Substitutions in a minibinder against a hemerythrin-like domain-containing protein

The target was a hemerythrin-like domain-containing protein from Flavobacteriales.

Target sequence: MELAVEIPQTKLAHLTYSVGLNLNEACVRHHKTLFFCWNIRAGIDKGVDLQRIVDYVNWYGQEILFKKFEIEEHFLFTLLDEDHYLVRRALKEHRRLKRLFKIDVKNPMKSLIYIEEELDLHIRFEEKQMFPEFEKNATQKKLKVIKEQFNTLLTNTDWKDQFWL

Starting binder and first reference: MSDKKVEVDVEDVKLLIDIFLKGAGLKSIPEEKAEKIAKEIIKLVNKKYGEDPNSDEDQADDDIRDLIFKMLQKGKGNPGKLTPELLKKI

Predicted starting complex, target first:
């Protein structure tokens, strides 16, 4: 047997192989959402015309993010009690992010900065705190349903004006 | 109904402070200091909304986050002090 050098470096990765699906596999869009945040940051850093970034943000909200929030709220957050503090925080952050995506015409830069910072933090909160708790209550059957719901979120994920490149 | 708790929770504000510090790449601050800052933020927000943040809970949440964000920008390496002047800028 070759040493674990060619195999995942963590006990978690090994456990995932033995058990089947996990939440990261079922909810495949998180790394794309982090890229969205980085793209905003890159546009700001490069001095791109803010309207190009605003158009990208409006598209991502309507076609990707708000649909993701609906799936999470109906299928993922129900793995814990509705009064659970993690669920309450996640719902509050979803409402806040929806408000931020109504970009302030008077100060779009402020909205963009809040969006990329708070959405990044929200995704990391889900991965580091919510997913471990959800997995304690998730069966393989529920994980498959969740993955199927995220798969119905089929949109054109290719934005044409790639200002971040 | 009985869960319509509308007061701004000190622990929620302390959590937000820690989240924004970590996002800015800054060290956590001592819990006693975070609580003092959180209570000052709540005091300012309650004064603005007449001690009934329920009348506009989402706007109060936005104002709290604006206060934290401005605190971090003005207090690089030293979490800033909240003042009535900061509240006016929100």
């Amino acid at each position: 047997m070759e040493l674990a050098v060619e195999i995942p470096q963590t006990k978690l990765a090994h456990l995932t192989y033995s058990v089947g699906l996990n939440l990261n596999e079922a909810c495949v869009r998180h790394h794309k959402t982090l890229f969205f945040c980085w793209n905003i940051r890159a546009g700001i850093d490069k001095g791109v015309d803010l309207q190009r970034i605003v158009d990208y943000v409006n598209w991502y909200g309507q076609e990707i993010l708000f649909k993701k929030f609906e799936i999470e709220e109906h299928f993922l957050f129900t793995l814990l009690d509705e009064d659970h503090y993690l669920v309450r925080r996640a719902l509050k952050e979803h409402r806040r992010l929806k408000r931020l995506f109504k970009i302030d015409v008077k100060n779009p830069m402020k909205s963009l900065i809040y969006i990329e910072e708070e959405l990044d933090l929200h995704i990391r909160f889900e991965e580091k705190q919510m997913f471990p708790e959800f997995e304690k209550n998730a069966t393989q059957k529920k994980l498959k349903v969740i993955k199927e719901q995220f798969n119905t979120l089929l949109t054109n994920t290719d934005w044409k004006d790639q200002f971040w490149l | 109904m009985s869960d319509k708790k509308v007061e701004v929770d000190v622990e929620d504000v302390k959590l937000l402070i820690d989240i924004f510090l970590k996002g800015a790449g800054l060290k956590s601050i001592p819990e006693e200091k975070a609580e003092k800052i959180a209570k000052e933020i709540i005091k300012l927000v309650n004064k603005k909304y007449g001690e009934d943040p329920n009348s506009d809970e989402d706007q109060a949440d936005d104002d709290i986050r604006d206060l934290i964000f401005k605190m971090l920008q003005k207090g690089k390496g030293n979490p800033g002090k909240l003042t009535p002047e900061l509240l006016k800028k929100i």

Every structure and binding effect described here was predicted by computation rather than measured.

1. D62L replaced Asp62, in binder helix 3, which formed salt bridges with target Arg96 and Arg99. Following the substitution, the complex was predicted to be far less stable. The binder could not be placed reliably, perhaps because leucine offered the arginines no negative charge.

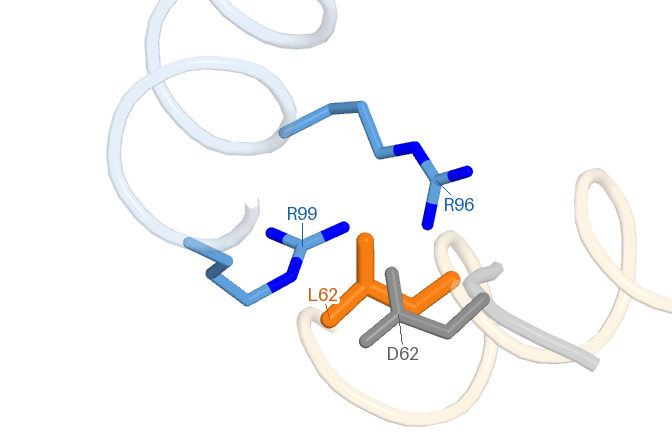
D62L overlaid on the reference pose, with the old side chain in gray, the new one in orange and target Arg96 and Arg99 in blue. In every panel, a dashed line is a polar contact in that particular model; the text follows the consensus of the predictions, so the two can differ.

2. D62R exchanged the same aspartate, the partner of target Arg96 and Arg99, for arginine. Predicted binding was greatly reduced. No dependable pose emerged, and the reversed charge had probably turned attraction into repulsion.

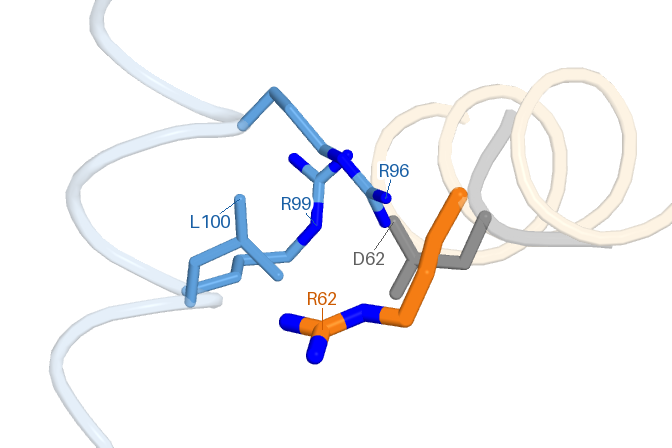
D62R overlaid on the reference pose, with target Arg96, Arg99 and Leu100.

3. F69L altered Phe69, in binder helix 3, which rested against target Ile113 and Tyr114. With leucine, the binder was expected to hold the target less firmly. Its placement was uncertain, but the smaller side chain may have covered this hydrophobic patch less fully. The starting design remained the reference.

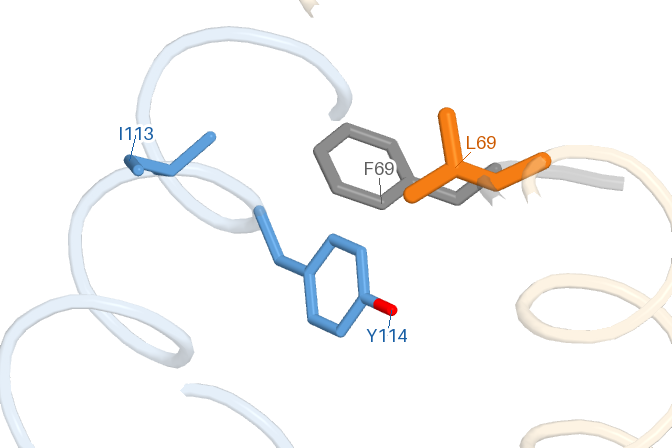
F69L overlaid on the reference pose, with target Ile113 and Tyr114.

4. F20R replaced Phe20, in binder helix 1, which lay against target Glu118. Computed binding improved, and this design became the reference. Arg20 formed salt bridges with target Glu117 and Glu118 and contacted Tyr114. Pairing with the acidic patch apparently outweighed both the nearby positive charge of target Arg96 and the lost contact between binder Phe69 and target Ile113.

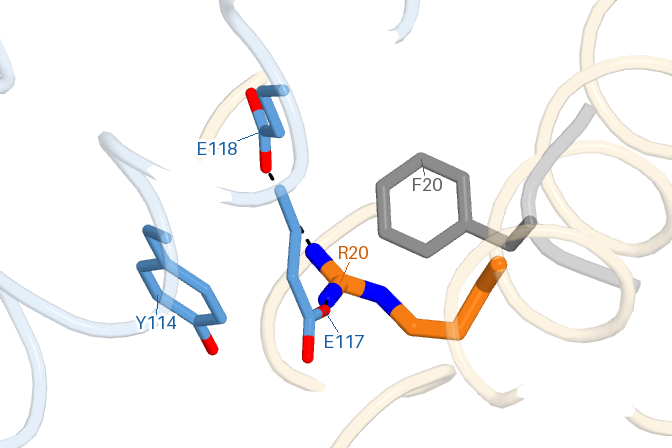
F20R with target Tyr114, Glu117 and Glu118.

5. D58E lengthened Asp58, in binder helix 3, which formed salt bridges with target Arg95 and Arg99 and lay against the latter. Predicted binding was lower than for the reference. Glutamate made the same contacts, so these did not explain the difference.

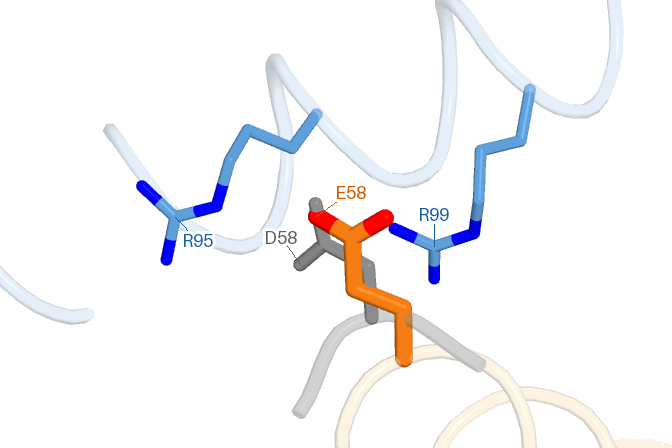
D58E with target Arg95 and Arg99.

6. D62P put proline in place of binder Asp62, still paired with target Arg96 and Arg99. Compared with the reference, the design showed a large predicted loss of affinity. It had no well-defined pose. Loss of the charge was a likely cause, and proline may also have distorted helix 3.

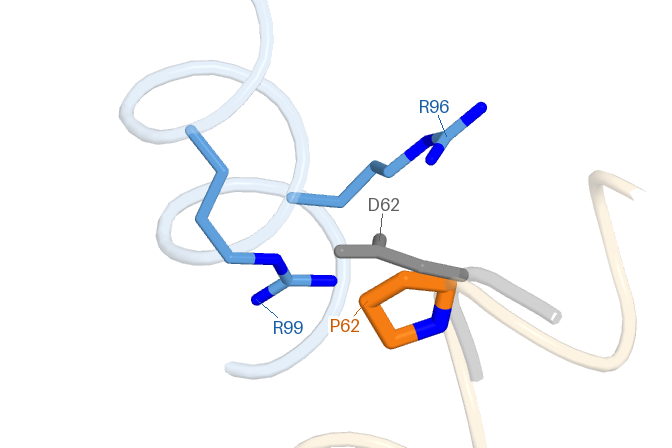
D62P overlaid on the reference pose, with target Arg96 and Arg99.

7. L15S replaced Leu15, in binder helix 1, which only grazed target Arg89. The modelled complex was more stable, and L15S/F20R became the reference. Ser15 made no persistent contact with the target, leaving the gain unexplained, although a small polar residue may have suited a site where leucine had little to touch.

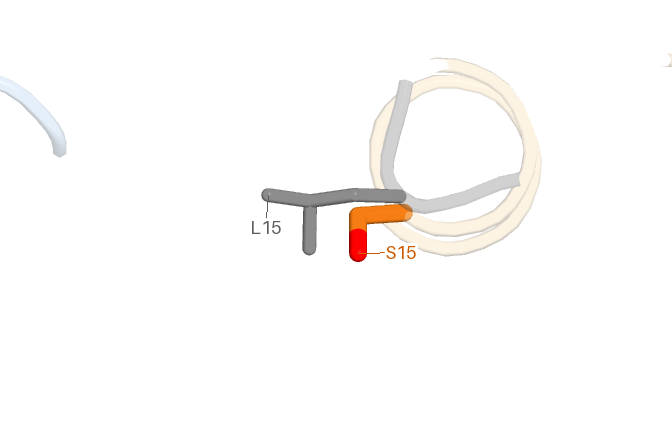
L15S with the previous binder overlaid on the new pose and no target residue close enough to be drawn.

8. D58F placed an aromatic ring at binder Asp58, which lay against target Arg95 and Arg99 and formed salt bridges with both. Predicted binding was sharply reduced. No reliable arrangement was obtained, plausibly because phenylalanine removed the charge pairing while adding bulk.

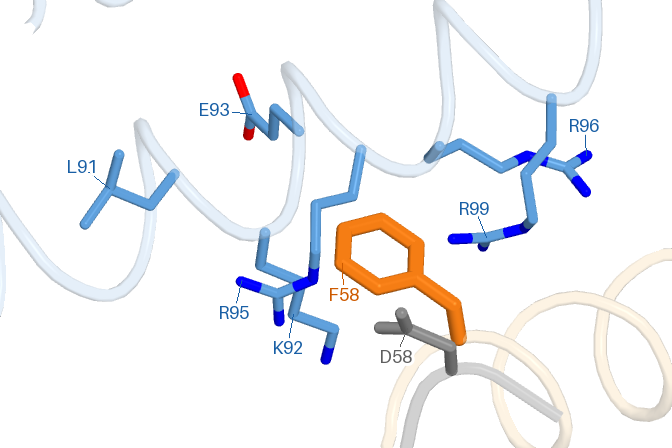
D58F overlaid on the reference pose, with target residues including Lys92, Arg95, Arg96 and Arg99.

9. D61I changed Asp61, in binder helix 3, which contacted target Lys92. With isoleucine, the binder was predicted to hold the target far more firmly, and L15S/F20R/D61I became the reference. The pose shifted, and Ile61 lay against target Arg96. Binder Glu7 and Asp12 gained salt bridges with target Lys92 and Arg89, respectively, and binder Ser15 met target Leu121. Binder Asp58 lost its contacts with target Arg95 and its close packing against Arg99. Isoleucine probably suited the nonpolar stem of the arginine, although the new contacts elsewhere may also have contributed.

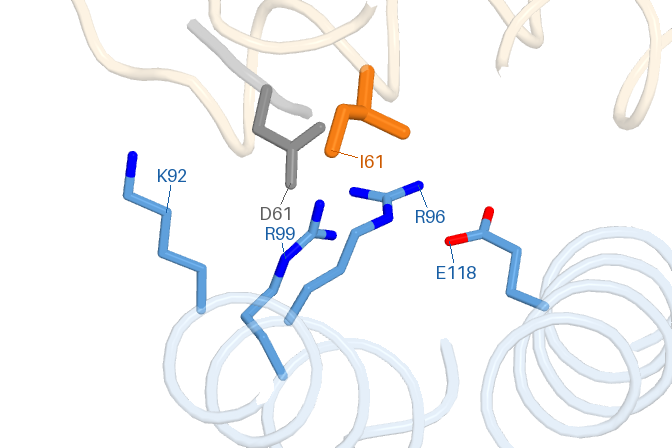
D61I with target Lys92, Arg96, Arg99 and Glu118.

10. D58Q replaced binder Asp58, which now formed salt bridges with target Arg96 and Arg99 and a backbone hydrogen bond with Arg96. Computed binding weakened greatly relative to the reference. The pose was unresolved, and a neutral amide seemed a poor substitute for the carboxylate.

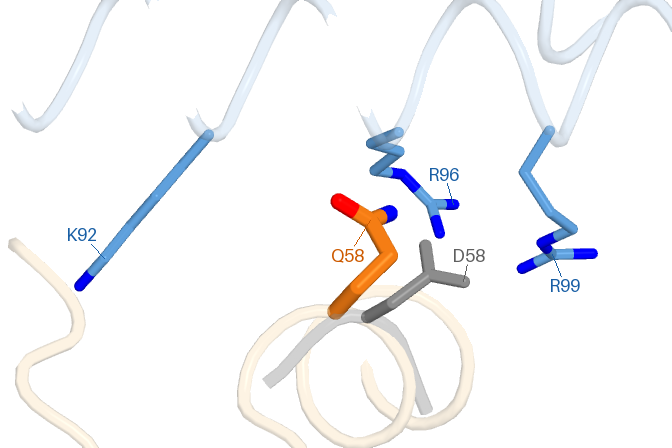
D58Q overlaid on the reference pose, with target Lys92, Arg96 and Arg99.

11. D58Y introduced tyrosine at the same position, where aspartate engaged target Arg96 and Arg99. For this design, predicted binding was much lower. Its contacts could not be assigned with confidence, but a bulky, uncharged phenol presumably could not replace the short acid.

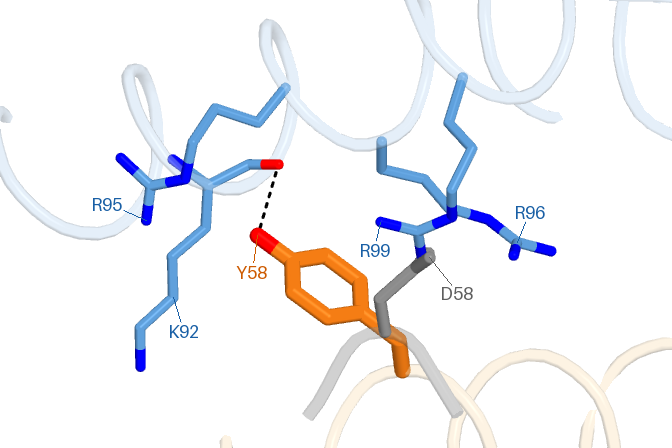
D58Y with target Lys92, Arg95, Arg96 and Arg99.

12. D62L was tested on the current reference, in which binder Asp62 still bridged target Arg96 and Arg99. The design showed a large loss of predicted affinity. Leu62 contacted target Leu100. Binder Asp56 gained a salt bridge and Gln59 a hydrogen bond with target Arg99, binder Asp58 traded target Arg96 for Arg95, and binder Ser15 left target Leu121. The new contacts apparently did not compensate for the lost salt bridges.

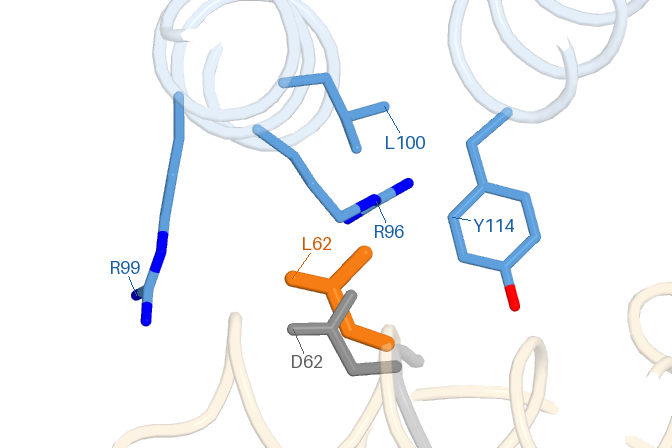
D62L with target Arg96, Arg99, Leu100 and Tyr114.

13. D58W substituted tryptophan for binder Asp58, the other acid paired with target Arg96 and Arg99. Following this change, the computed complex was far less stable. It lacked a trustworthy pose, consistent with a need for both small size and negative charge here.

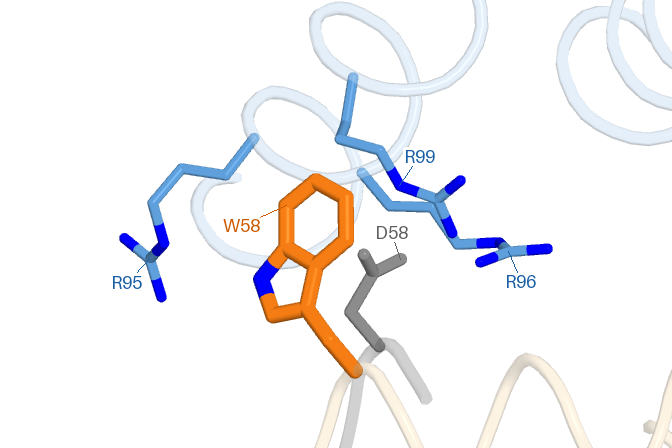
D58W overlaid on the reference pose, with target Arg95, Arg96 and Arg99.

14. R20F restored phenylalanine in place of binder Arg20, which lay against target Glu117 in a salt bridge, close to the like charge of target Arg41. Predicted binding was strongly reduced. The binder could not be positioned with confidence, suggesting that the pairing with Glu117 remained important in the shifted pose.

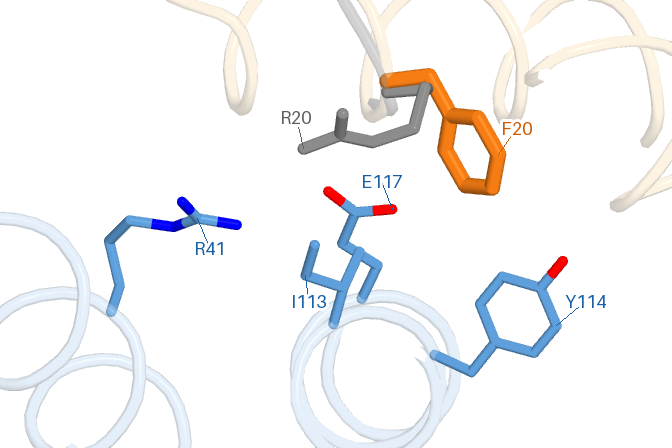
R20F overlaid on the reference pose, with target Arg41, Ile113, Tyr114 and Glu117.

15. D66V replaced Asp66, in binder helix 3, which made only marginal contact with target Tyr114. With valine, the binder was expected to hold the target about as firmly, and the reference was kept. Val66 likewise only brushed Tyr114, so the position probably contributed little in this pose.

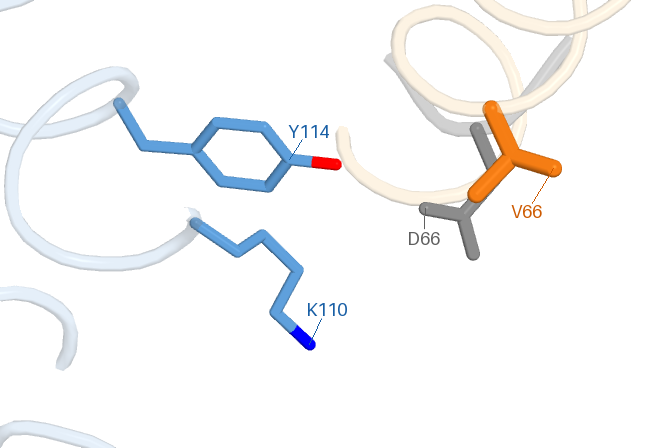
D66V with target Lys110 and Tyr114.

16. L16A shortened Leu16, in binder helix 1, which sat against target Leu121. Modelled binding was much weaker than that of the reference. Ala16 had no lasting target contact, and binder Glu7 and Ser15 lost their respective contacts with target Lys92 and Leu121. The hydrophobic contact between the leucines had probably helped to seat helix 1.

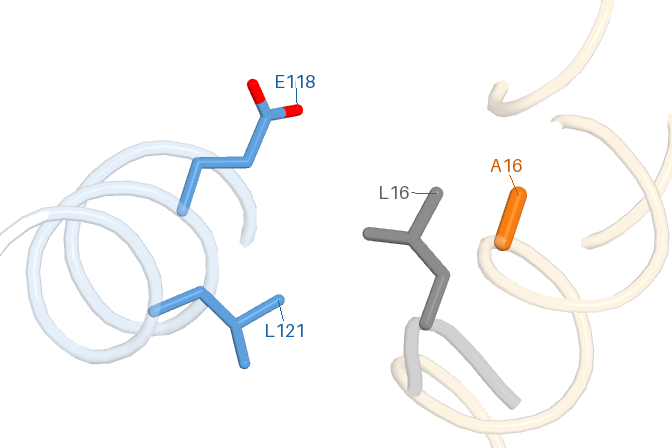
L16A with target Glu118 and Leu121.

17. D62H placed histidine at binder Asp62, the salt-bridge partner of target Arg96 and Arg99. For this substitution, predicted binding was far lower. No reliable pose was found. Like leucine, arginine and proline, histidine lacked the negative charge that this site appeared to require.

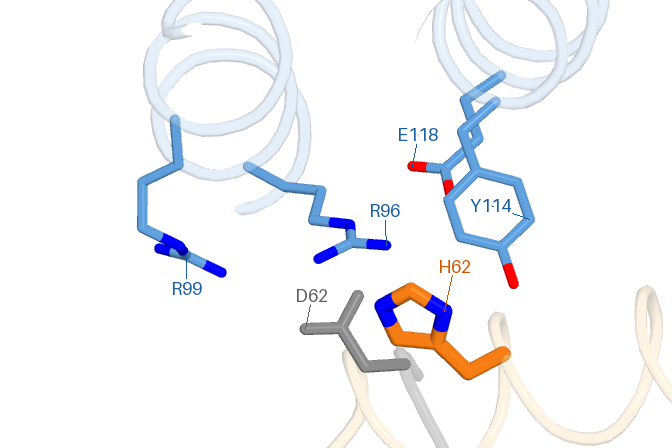
D62H with target Arg96, Arg99, Tyr114 and Glu118.

The best design overall was design 9, carrying L15S/F20R/D61I. It was predicted to bind far better than the starting binder, and its interface was modelled with confidence.

Final sequence: MSDKKVEVDVEDVKSLIDIRLKGAGLKSIPEEKAEKIAKEIIKLVNKKYGEDPNSDEDQAIDDIRDLIFKMLQKGKGNPGKLTPELLKKI

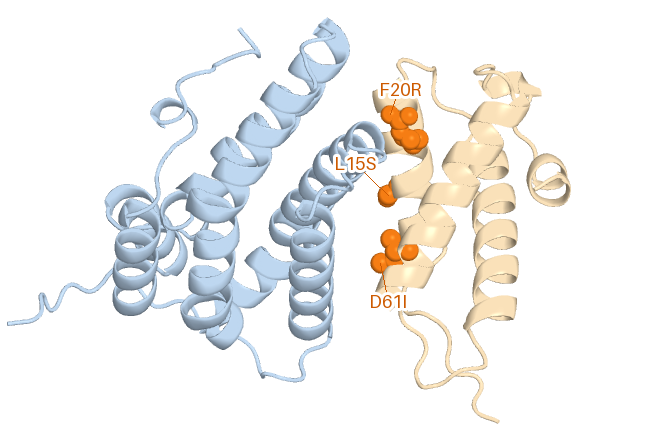
The whole final complex, with the target in pale blue, the binder in pale orange and the side chains of L15S/F20R/D61I as orange spheres.

Taken together, the predictions favored a binder that matched a basic and an acidic patch on the target's helices. Against target Arg96 and Arg99, they favored aspartate at binder positions 58 and 62, with hydrophobic isoleucine rather than another aspartate at 61. At the acidic patch they favored arginine at binder position 20, paired with target Glu117, while binder Arg65, which was never varied, bridged Glu117 and Glu118. They also favored leucine at binder position 16 against target Leu121, with serine beside it at 15. Binder Ile19 added packing there, and binder Glu7, Asp12 and Glu57 formed salt bridges in the region of target Arg88, Arg89 and Lys92, although these binder positions were not tested.

The predictions argued most strongly against removing the charge at binder position 58 or 62, returning position 20 to phenylalanine, or cutting Leu16 back to alanine. Even glutamate was disfavored at 58, as was leucine at 69 in the starting design, whereas position 66 tolerated valine without a predicted gain.